This site on D-ribose pyranase from Shouchella clausii poses a mixed chemical problem. A hydrophobic chain end lies near acidic side chains and exposed backbone, so a binder must cover nonpolar surface without leaving buried polar groups unpartnered.

Target sequence: MKKLGILNRDIARVLASLGHTDQIVIADCGLPIPSNVECIDLSIRLGVPNFVDVLTEVLADMEVELMMAATEVRTESPSIHQELENRQISIRYLPHDELKAETSKAKAIIRTGECAPYANVILRAGVIF

Starting antibody Fv: VH: QVQLQESGPGLVKPSETLSLTCTVSGFLSGNTTIHWVRQAPGKGLEWLGVIIYAGATRYNTPFTSRLTISVDTSKNQFSLKLSSVTAADTAVYYCARKRHGALQHWGQGTLVTVSS VL: EIVLTQSPDFQSVTPKEKVTITCRASQSVEQYLHWYQQKPDQSPKLLIKHAYVLMSGIPSRFSGSGSGTDFTLTINSLEAEDAATYYCQQTYSEQLTFGQGTKLEIK

Modelled complex:
């Protein structure tokens, strides 16, 4: 049998198309989605799926050189902040308004059901080699 | 948990082909990369090349005419072949897996001596 | 080819002192610069990636800084187990290169 990563076909397709420095977003349930960016909406209900589960699965299948997150997450959602820090990936923190502007560059935004405020991360693809 | 182990003959005669295998345990995806790095006795680290699990390769330029890196996905085994060896190719050979930008997981290395 | 030049090649140091190792790249590598530790007869161990991201299990006395062409690895209070050879390595180019190494010994 083939080795399986992420089963969601839309996510698998997007990850397979990433070049170096391309970006995707994993978003909480409240992040505004720019009209020019594909939204892969995984939300079922509030809290489901949660941000951390989706982040874990994406990082298993994607080479990431940089994460970007809102500076506000440090104080407003400390457990989400700690989960980001625990990945040993470089993190750049931006004010939330600047993070939102950066999401317009993303290839796709994966929307979760996460209810914690500011639980959003931009993932920049690393070199494949 | 990812583990890598190099294997192959410890002694190779000059002008012959050095052939090594790296066996990788744990989960592998199509984007997994395995790098080969060597270290001559008492010298520094020298990058040889990389293969993606899907089969694409990149080689360090001086080695492009002698080096072949390949993968057998049914066994999760990565192979290195270096042709026309000389004493200068005596080294410890490592395989390593890149994770999120850097070579995070390394095999224990295997010494290959080129000698008559 | 991007050449990484480390300084010093060798340093004998007293425990508890601060140690600084530099790595200079022949052209900008942005923050795609990583540090490895290698003890005798062991495989290299990744200490720091992307100039300053400390890997899990690495003591906090290790830190990294820099961007572009000039990078520094610092050990703030040297311990005896830190006697090793240290290498910088860049991944900015698809032609990966290592510095020549810096050997630290304990006085």
């Amino acid at each position: 049998m083939k080795k399986l990563g992420i089963l969601n076909r839309d996510i698998a397709r997007v990850l397979a198309s990433l070049g170096h420095t391309d970006q995707i977003v994993i978003a909480d349930c409240g992040l505004p989605i720019p009209s020019n960016v594909e939204c892969i909406d995984l939300s079922i209900r509030l809290g489901v799926p949660n941000f951390v589960d989706v982040l874990t699965e994406v990082l298993a299948d994607m080479e990431v050189e940089l994460m970007m997150a809102a500076t506000e997450v440090r104080t407003e959602s400390p457990s989400i902040h700690q989960e980001l820090e625990n990945r040993q990936i470089s993190i750049r923190y931006l004010p939330h308004d600047e993070l939102k502007a950066e999401t317009s560059k993303a290839k796709a935004i994966i929307r979760t059901g996460e209810c914690a405020p500011y639980a959003n991360v931009i993932l920049r693809a690393g070199v494949i080699f | 948990q990812v583990q890598l182990q190099e294997s192959g003959p410890g002694l190779v005669k000059p002008s012959e082909t050095l052939s090594l295998t790296c066996t990788v345990s744990g989960f592998l995806s199509g984007n997994t990369t395995i790098h080969w790095v060597r270290q001559a006795p008492g010298k520094g680290l020298e990058w040889l090349g990389v293969i993606i699990y899907a089969g694409a390769t990149r080689y360090n330029t001086p080695f492009t005419s002698r080096l072949t890196i390949s993968v057998d996905t049914s066994k999760n085994q990565f192979s290195l072949k270096l042709s026309s060896v000389t004493a200068a190719d005596t080294a410890v050979y490592y395989c390593a897996r890149k994770r999120h930008g850097a070579l995070q997981h390394w095999g224990q290395g295997t010494l290959v001596t080129v000698s008559s | 080819e991007i050449v990484l030049t480390q300084s010093p090649d060798f340093q004998s140091v007293t425990p508890k002192e601060k140690v600084t190792i530099t790595c200079r790249a022949s052209q900008s590598v942005e923050q795609y610069l990583h540090w490895y530790q290698q003890k005798p007869d062991q495989s290299p161990k990744l200490l720091i990636k992307h100039a300053y991201v400390l890997m899990s299990g690495i003591p906090s006395r290790f830190s990294g800084s820099g961007s572009g062409t000039d990078f520094t690895l610092t050990i703030n209070s040297l311990e005896a187990e830190d006697a090793a050879t240290y290498y910088c390595q860049q991944t900015y180019s698809e032609q990966l290169t290592f510095g020549q190494g810096t050997k630290l010994e304990i006085k």

All structures and outcomes here are computed predictions, and none comes from an assay. Numbering is sequential along each chain. Each variant is built on the working design, the best so far, and is compared with it. Substitutions carry forward only where stated.

## Light-chain V53Q

Light-chain Val53, in CDR-L2, rests against target Gln88 and Ser90. Against the working design, V53Q is predicted to be far worse. No reliable bound arrangement emerges, so the reason is a guess: glutamine may be too long and polar here.

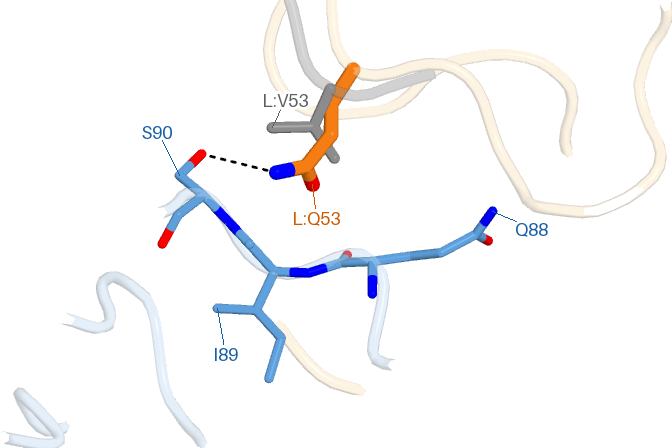
Light-chain V53Q, with the old side chain gray, the new one orange, and target Gln88, Ile89 and Ser90 blue. Dashes in these pictures mark polar contacts in a single prediction; the discussion ignores those that don't recur across predictions.

## Light-chain V53I

V53I enlarges the same valine beside target Gln88 and Ser90. The variant is expected to bind slightly less avidly than the working design. Isoleucine keeps both contacts, suggesting that valine already fills the available space.

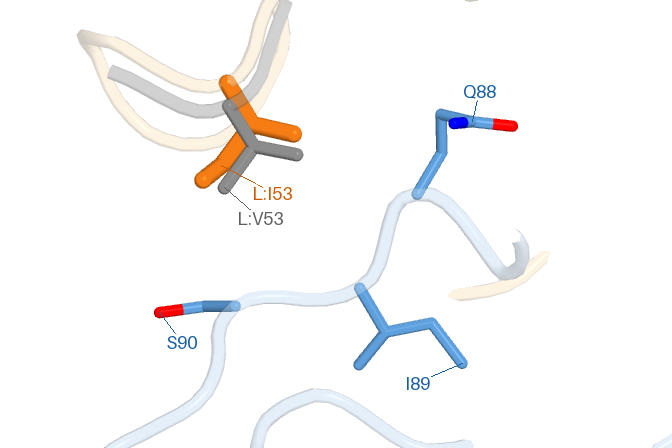
Light-chain V53I beside target Gln88, Ile89 and Ser90.

## Heavy-chain R58Y

Heavy-chain Arg58, in CDR-H2, lies against the target's terminal Phe129. The prediction for R58Y is a probable wash. Tyrosine touches target Ile128 as well as Phe129, but heavy-chain Val50, Ile52 and Ala56 lose Phe129, so gain and loss may cancel.

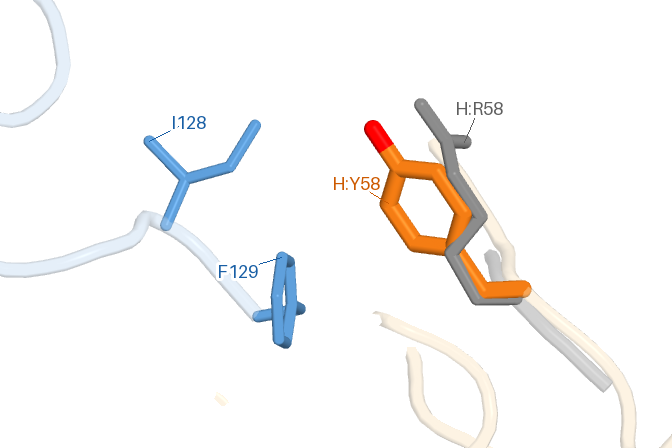
Heavy-chain R58Y beside target Ile128 and Phe129.

## Heavy-chain T32S

Heavy-chain Thr32, in CDR-H1, has no lasting target contact. T32S is computed to be about equivalent to the working design. Serine also stays clear, which may explain the tolerance, although heavy-chain Ser29 gains hydrogen bonds to target Asp61.

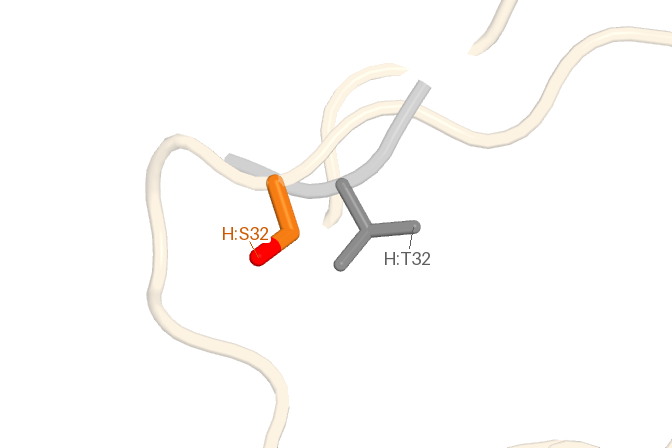
Heavy-chain T32S, with no target residue close enough to draw.

## Heavy-chain Y53R, light-chain V53I and E94K

Heavy-chain Tyr53 (CDR-H2) grazes target Lys3, light-chain Val53 meets target Gln88 and Ser90, and light-chain Glu94 (CDR-L3) grazes target Phe129. With Y53R, V53I and E94K together, predicted binding is weaker than the working design's. The arginine brushes target Met1, the isoleucine keeps valine's partners, and the lysine finds no steady partner. V53I alone is a slight setback, but the others' shares cannot be separated.

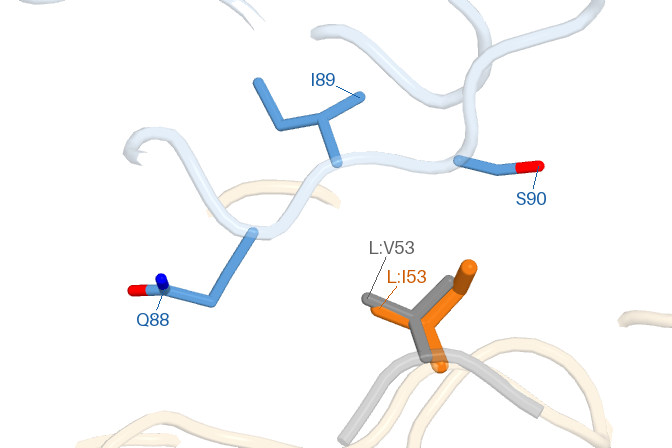
Light-chain V53I beside target Gln88, Ile89 and Ser90.

## Heavy-chain G30R and N31T, light-chain Y32K

In CDR-H1, heavy-chain Gly30 has no steady partner and Asn31 leans on target Ile128. Light-chain Tyr32, in CDR-L1, touches and hydrogen-bonds to target Glu65. The forecast for G30R, N31T and Y32K is a slight improvement, and all three enter the working design.

The lysine forms a salt bridge with target Glu65 and a hydrogen bond to His20. The arginine skims target Ala12, Leu15, Ala16 and Asp61, and the threonine skims Asp61 and Met62. Positive charge plausibly suits this acidic surface, though this variant isolates no single substitution.

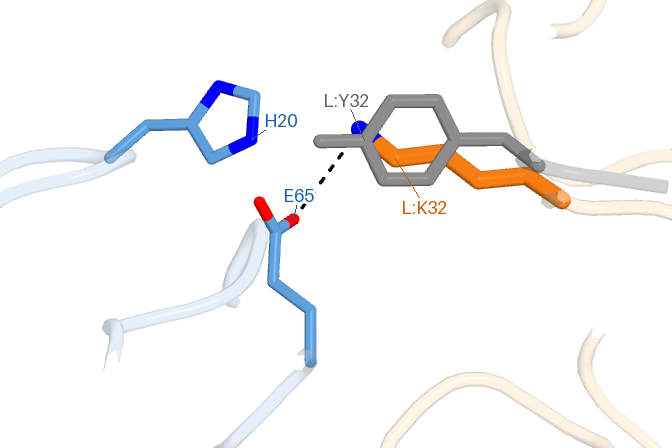
Light-chain Y32K beside target His20 and Glu65.

## Heavy-chain Y53L

Heavy-chain Tyr53 now just reaches target Leu4. Against the working design, Y53L is predicted to be better, and it is kept. Leucine makes no persistent target contact, while heavy-chain Thr31 settles against target Met62. The contacts do not clearly explain the gain.

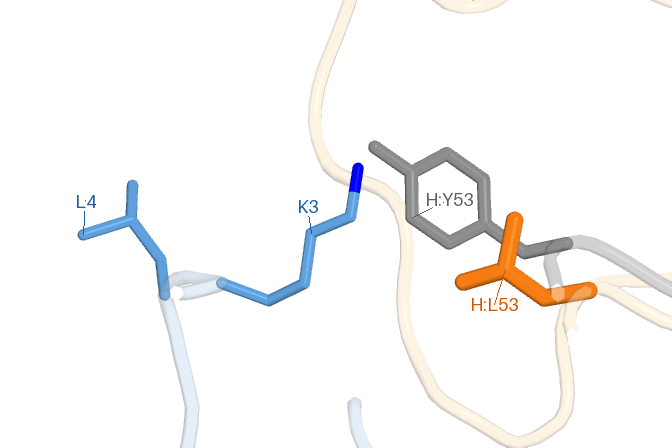
Heavy-chain Y53L with target Lys3 and Leu4.

## Heavy-chain H100F

Heavy-chain His100, in CDR-H3, nestles among target Leu59, Val64 and Ile89. Its side chain hydrogen-bonds to the backbone of target Val64, and its own backbone to target Glu63. The H100F variant is expected to bind less avidly than the working design. Phenylalanine preserves all but the Val64 bond, suggesting that this pocket needs a ring with a polar atom.

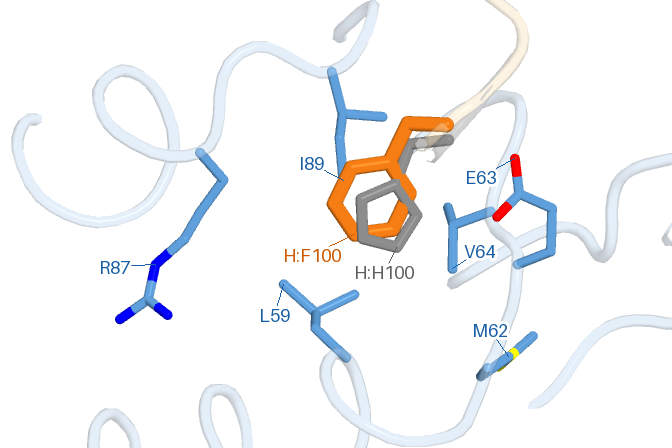
Heavy-chain H100F among target Leu59, Glu63, Val64 and Ile89.

## Heavy-chain R99Y

Heavy-chain Arg99, in CDR-H3, hydrogen-bonds to the backbone of target Leu59. R99Y is modelled as a probable wash. Tyrosine only brushes target Glu63, but heavy-chain Arg30 gains a hydrogen bond to the backbone of target Leu15, perhaps compensating.

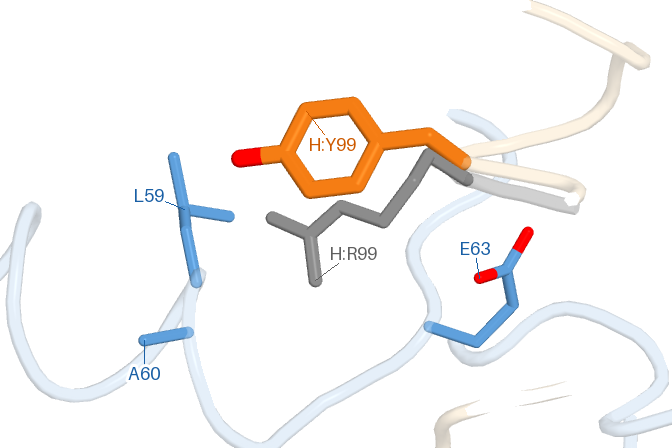
Heavy-chain R99Y with target Leu59, Ala60 and Glu63.

## Heavy-chain L28I

Heavy-chain Leu28, in CDR-H1, grazes target Leu4. L28I is computed to be roughly level with the working design. Isoleucine meets target Met1 and Lys3 and pairs its backbone with those of Lys2 and Leu4. Contacts with a possibly mobile chain end may be worth little.

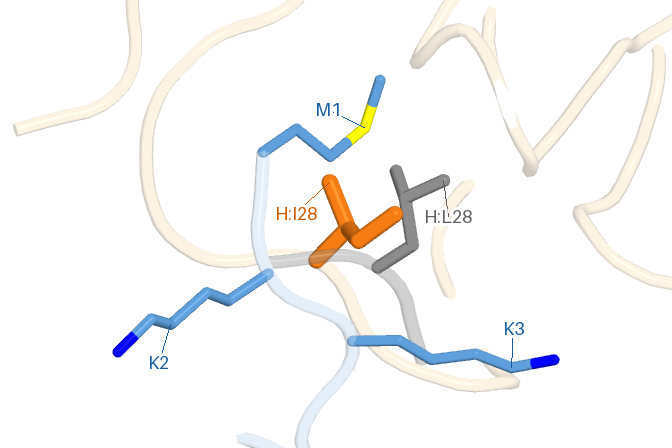
Heavy-chain L28I beside target Met1, Lys2 and Lys3.

## Light-chain M55T

Light-chain Met55, in CDR-L2, lies against target Gln88. The M55T variant is predicted to bind far less avidly than the working design. Threonine scarcely reaches Gln88, and light-chain Val53 loses target Ser90. Methionine's length probably matters for spanning this gap.

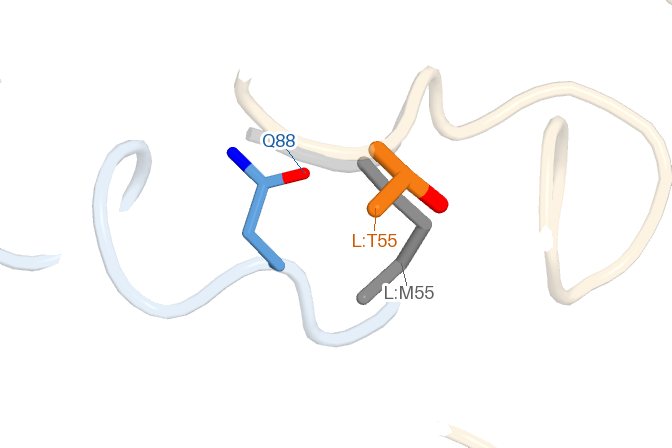
Light-chain M55T with target Gln88.

## Heavy-chain T31W, T33W and H100F

Heavy-chain Thr31 touches target Asp61 and Met62, heavy-chain Thr33 touches target Phe129, and heavy-chain His100 occupies the pocket at target Val64. The forecast for T31W, T33W and H100F together is a large impairment. No dependable complex is found. H100F is already unfavorable alone, and the tryptophans may add crowding.

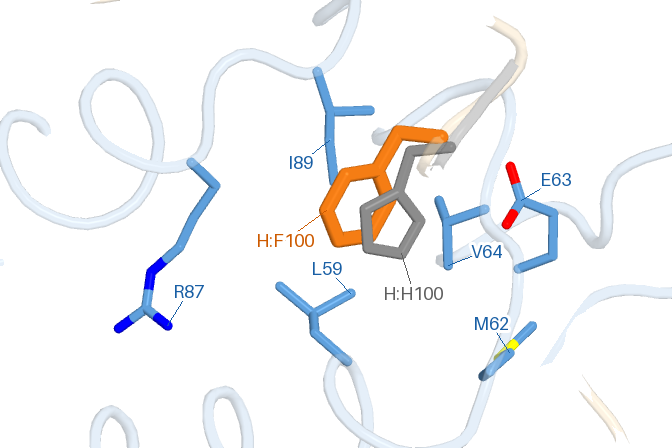
Heavy-chain H100F with target Leu59, Glu63, Val64 and Ile89.

## Heavy-chain R58Y in a new background

Heavy-chain Arg58 still rests on target Phe129. Against the current working design, R58Y is predicted to be about equivalent. Tyrosine holds Phe129 while heavy-chain Val50, Ile52 and Ala56 again release it, apparently an even exchange.

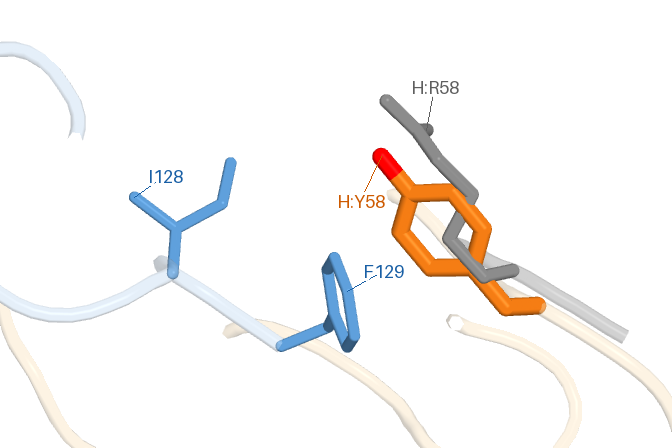
Heavy-chain R58Y beside target Ile128 and Phe129.

## Heavy-chain R30G

Heavy-chain Arg30 lightly touches target Ala12, Ala16 and Asp61, and R30G restores the starting residue. This variant is expected to bind less avidly than the working design. Glycine has no steady contact, and heavy-chain Thr31 loses target Met62. The reversal isolates a contribution from arginine, perhaps through attraction to target Asp61 or a less flexible loop.

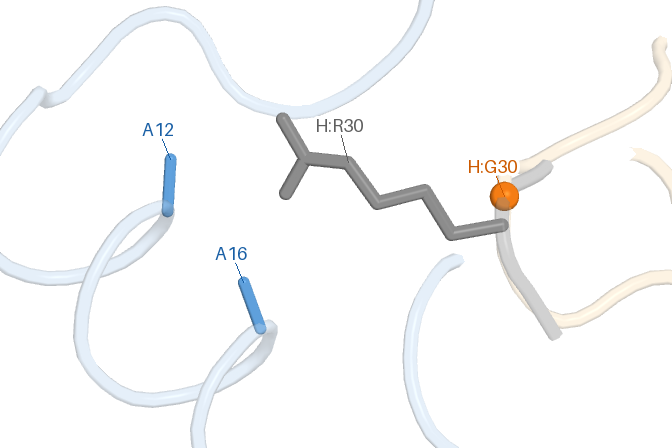
Heavy-chain R30G with target Ala12 and Ala16.

## Heavy-chain T31K

Heavy-chain Thr31 sits against target Asp61 and Met62. T31K is modelled as a probable impairment. Lysine instead hydrogen-bonds to the backbone of target Leu15 and Leu18, while heavy-chain Ile52 and Lys98 lose contacts with the target's C-terminal tail. The long side chain may reach its new partners at the tail's expense.

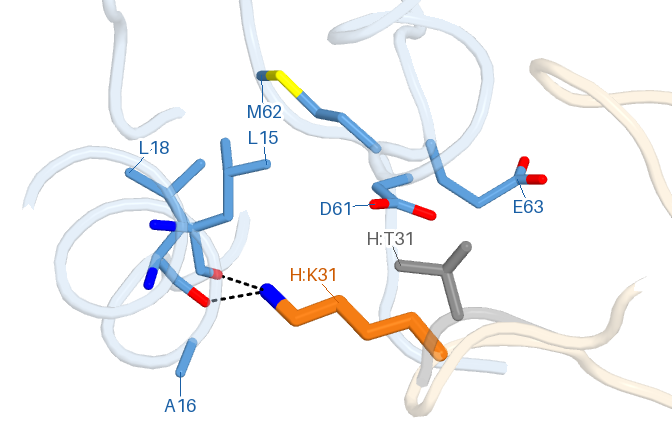
Heavy-chain T31K with target Leu15, Leu18, Asp61 and Met62.

## Heavy-chain T33S

Heavy-chain Thr33, in CDR-H1, presses on target Phe129. T33S is computed to be better than the working design and is carried forward. Serine keeps that contact and hydrogen-bonds to the backbone of target Ile128, a residue that heavy-chain Thr31 now touches too. Removing a methyl group may let the tail settle closer.

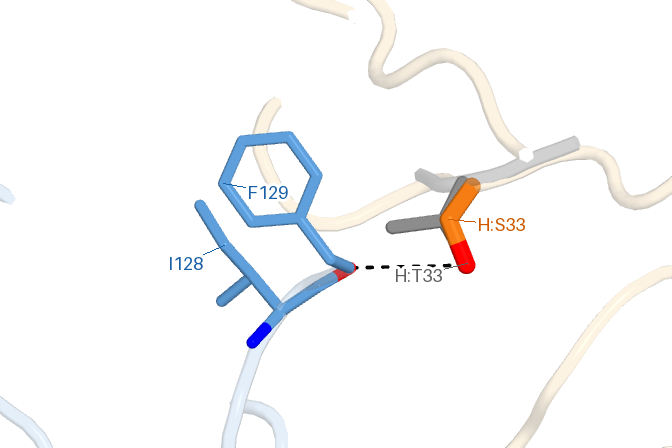
Heavy-chain T33S beside target Ile128 and Phe129.

## Light-chain E94L

Light-chain Glu94 now has no consistent target contact. The E94L variant is expected to bind about as well as the working design. Leucine reaches target Val127, but light-chain Val53 loses target Ser90, possibly offsetting the hydrophobic gain.

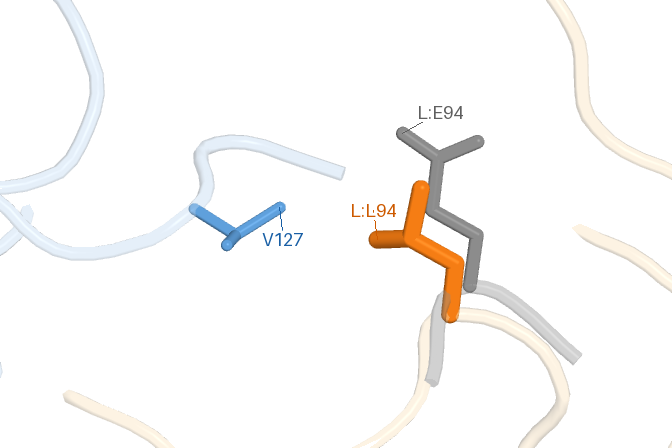
Light-chain E94L beside target Val127.

## Light-chain M55S

M55S shortens light-chain Met55, which still meets target Gln88. The prediction is a probable impairment. Serine, like threonine, hardly touches Gln88, and light-chain Val53 again loses target Ser90. Both substitutions suggest that a short polar side chain cannot replace methionine's nonpolar reach.

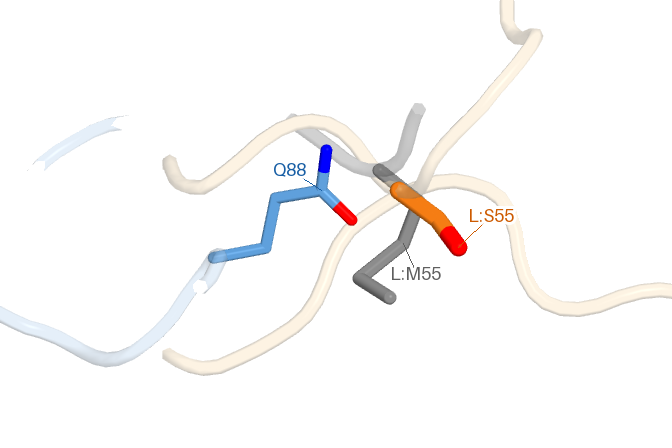
Light-chain M55S with target Gln88.

## Heavy-chain A54S

Heavy-chain Ala54, in CDR-H2, makes no lasting target contact. Against the working design, A54S is predicted to be slightly better, and it is kept. Serine finds no steady partner either, though the backbone of heavy-chain Arg30 gains a hydrogen bond to target Asp61. Any effect is presumably indirect.

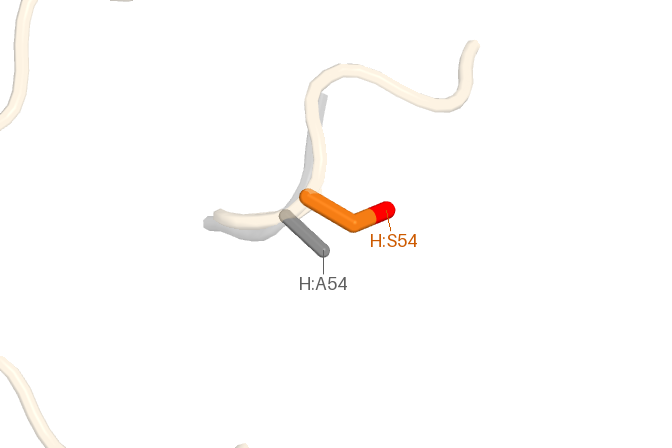
Heavy-chain A54S, with no target residue close enough to draw.

## What the target asks of a binder

The best design overall carries heavy-chain G30R, N31T, T33S, Y53L and A54S with light-chain Y32K. It is predicted to be far better than the start, and its interface is modelled with confidence.

Final sequence: VH: QVQLQESGPGLVKPSETLSLTCTVSGFLSRTTSIHWVRQAPGKGLEWLGVIILSGATRYNTPFTSRLTISVDTSKNQFSLKLSSVTAADTAVYYCARKRHGALQHWGQGTLVTVSS VL: EIVLTQSPDFQSVTPKEKVTITCRASQSVEQKLHWYQQKPDQSPKLLIKHAYVLMSGIPSRFSGSGSGTDFTLTINSLEAEDAATYYCQQTYSEQLTFGQGTKLEIK

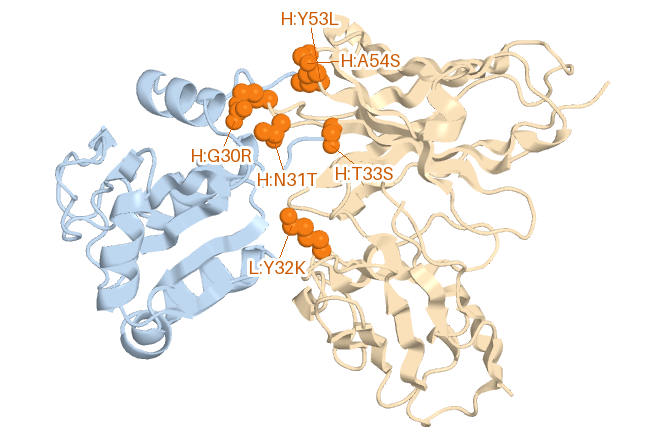
The final complex, with the target pale blue, the binder pale orange, and side chains that differ from the start as orange spheres.

The predictions favor a close fit around the target's tail. Heavy-chain Ser33, Val50, Ile52, Ala56 and Arg58 surround target Phe129, while heavy-chain Lys98 hydrogen-bonds to the tail's backbone. Small serine is preferred at heavy-chain position 33, although its hydrogen bond does not persist in the final model.

Along the acidic stretch, they favor arginine at heavy-chain position 30, which ends in a salt bridge with target Asp61, and histidine at heavy-chain position 100, which combines packing with hydrogen bonding. Light-chain Lys32 pairs with target Glu65, but is never tested alone. Near target Gln88, they favor compact valine at light-chain position 53 and long, nonpolar methionine at 55.

The predictions disfavor enlarging that valine, giving that methionine's place to a short polar residue, or putting glycine at heavy-chain position 30, lysine at 31 or phenylalanine at 100. Extra contacts alone, especially with the target's N-terminus, are no reliable route to stronger predicted binding.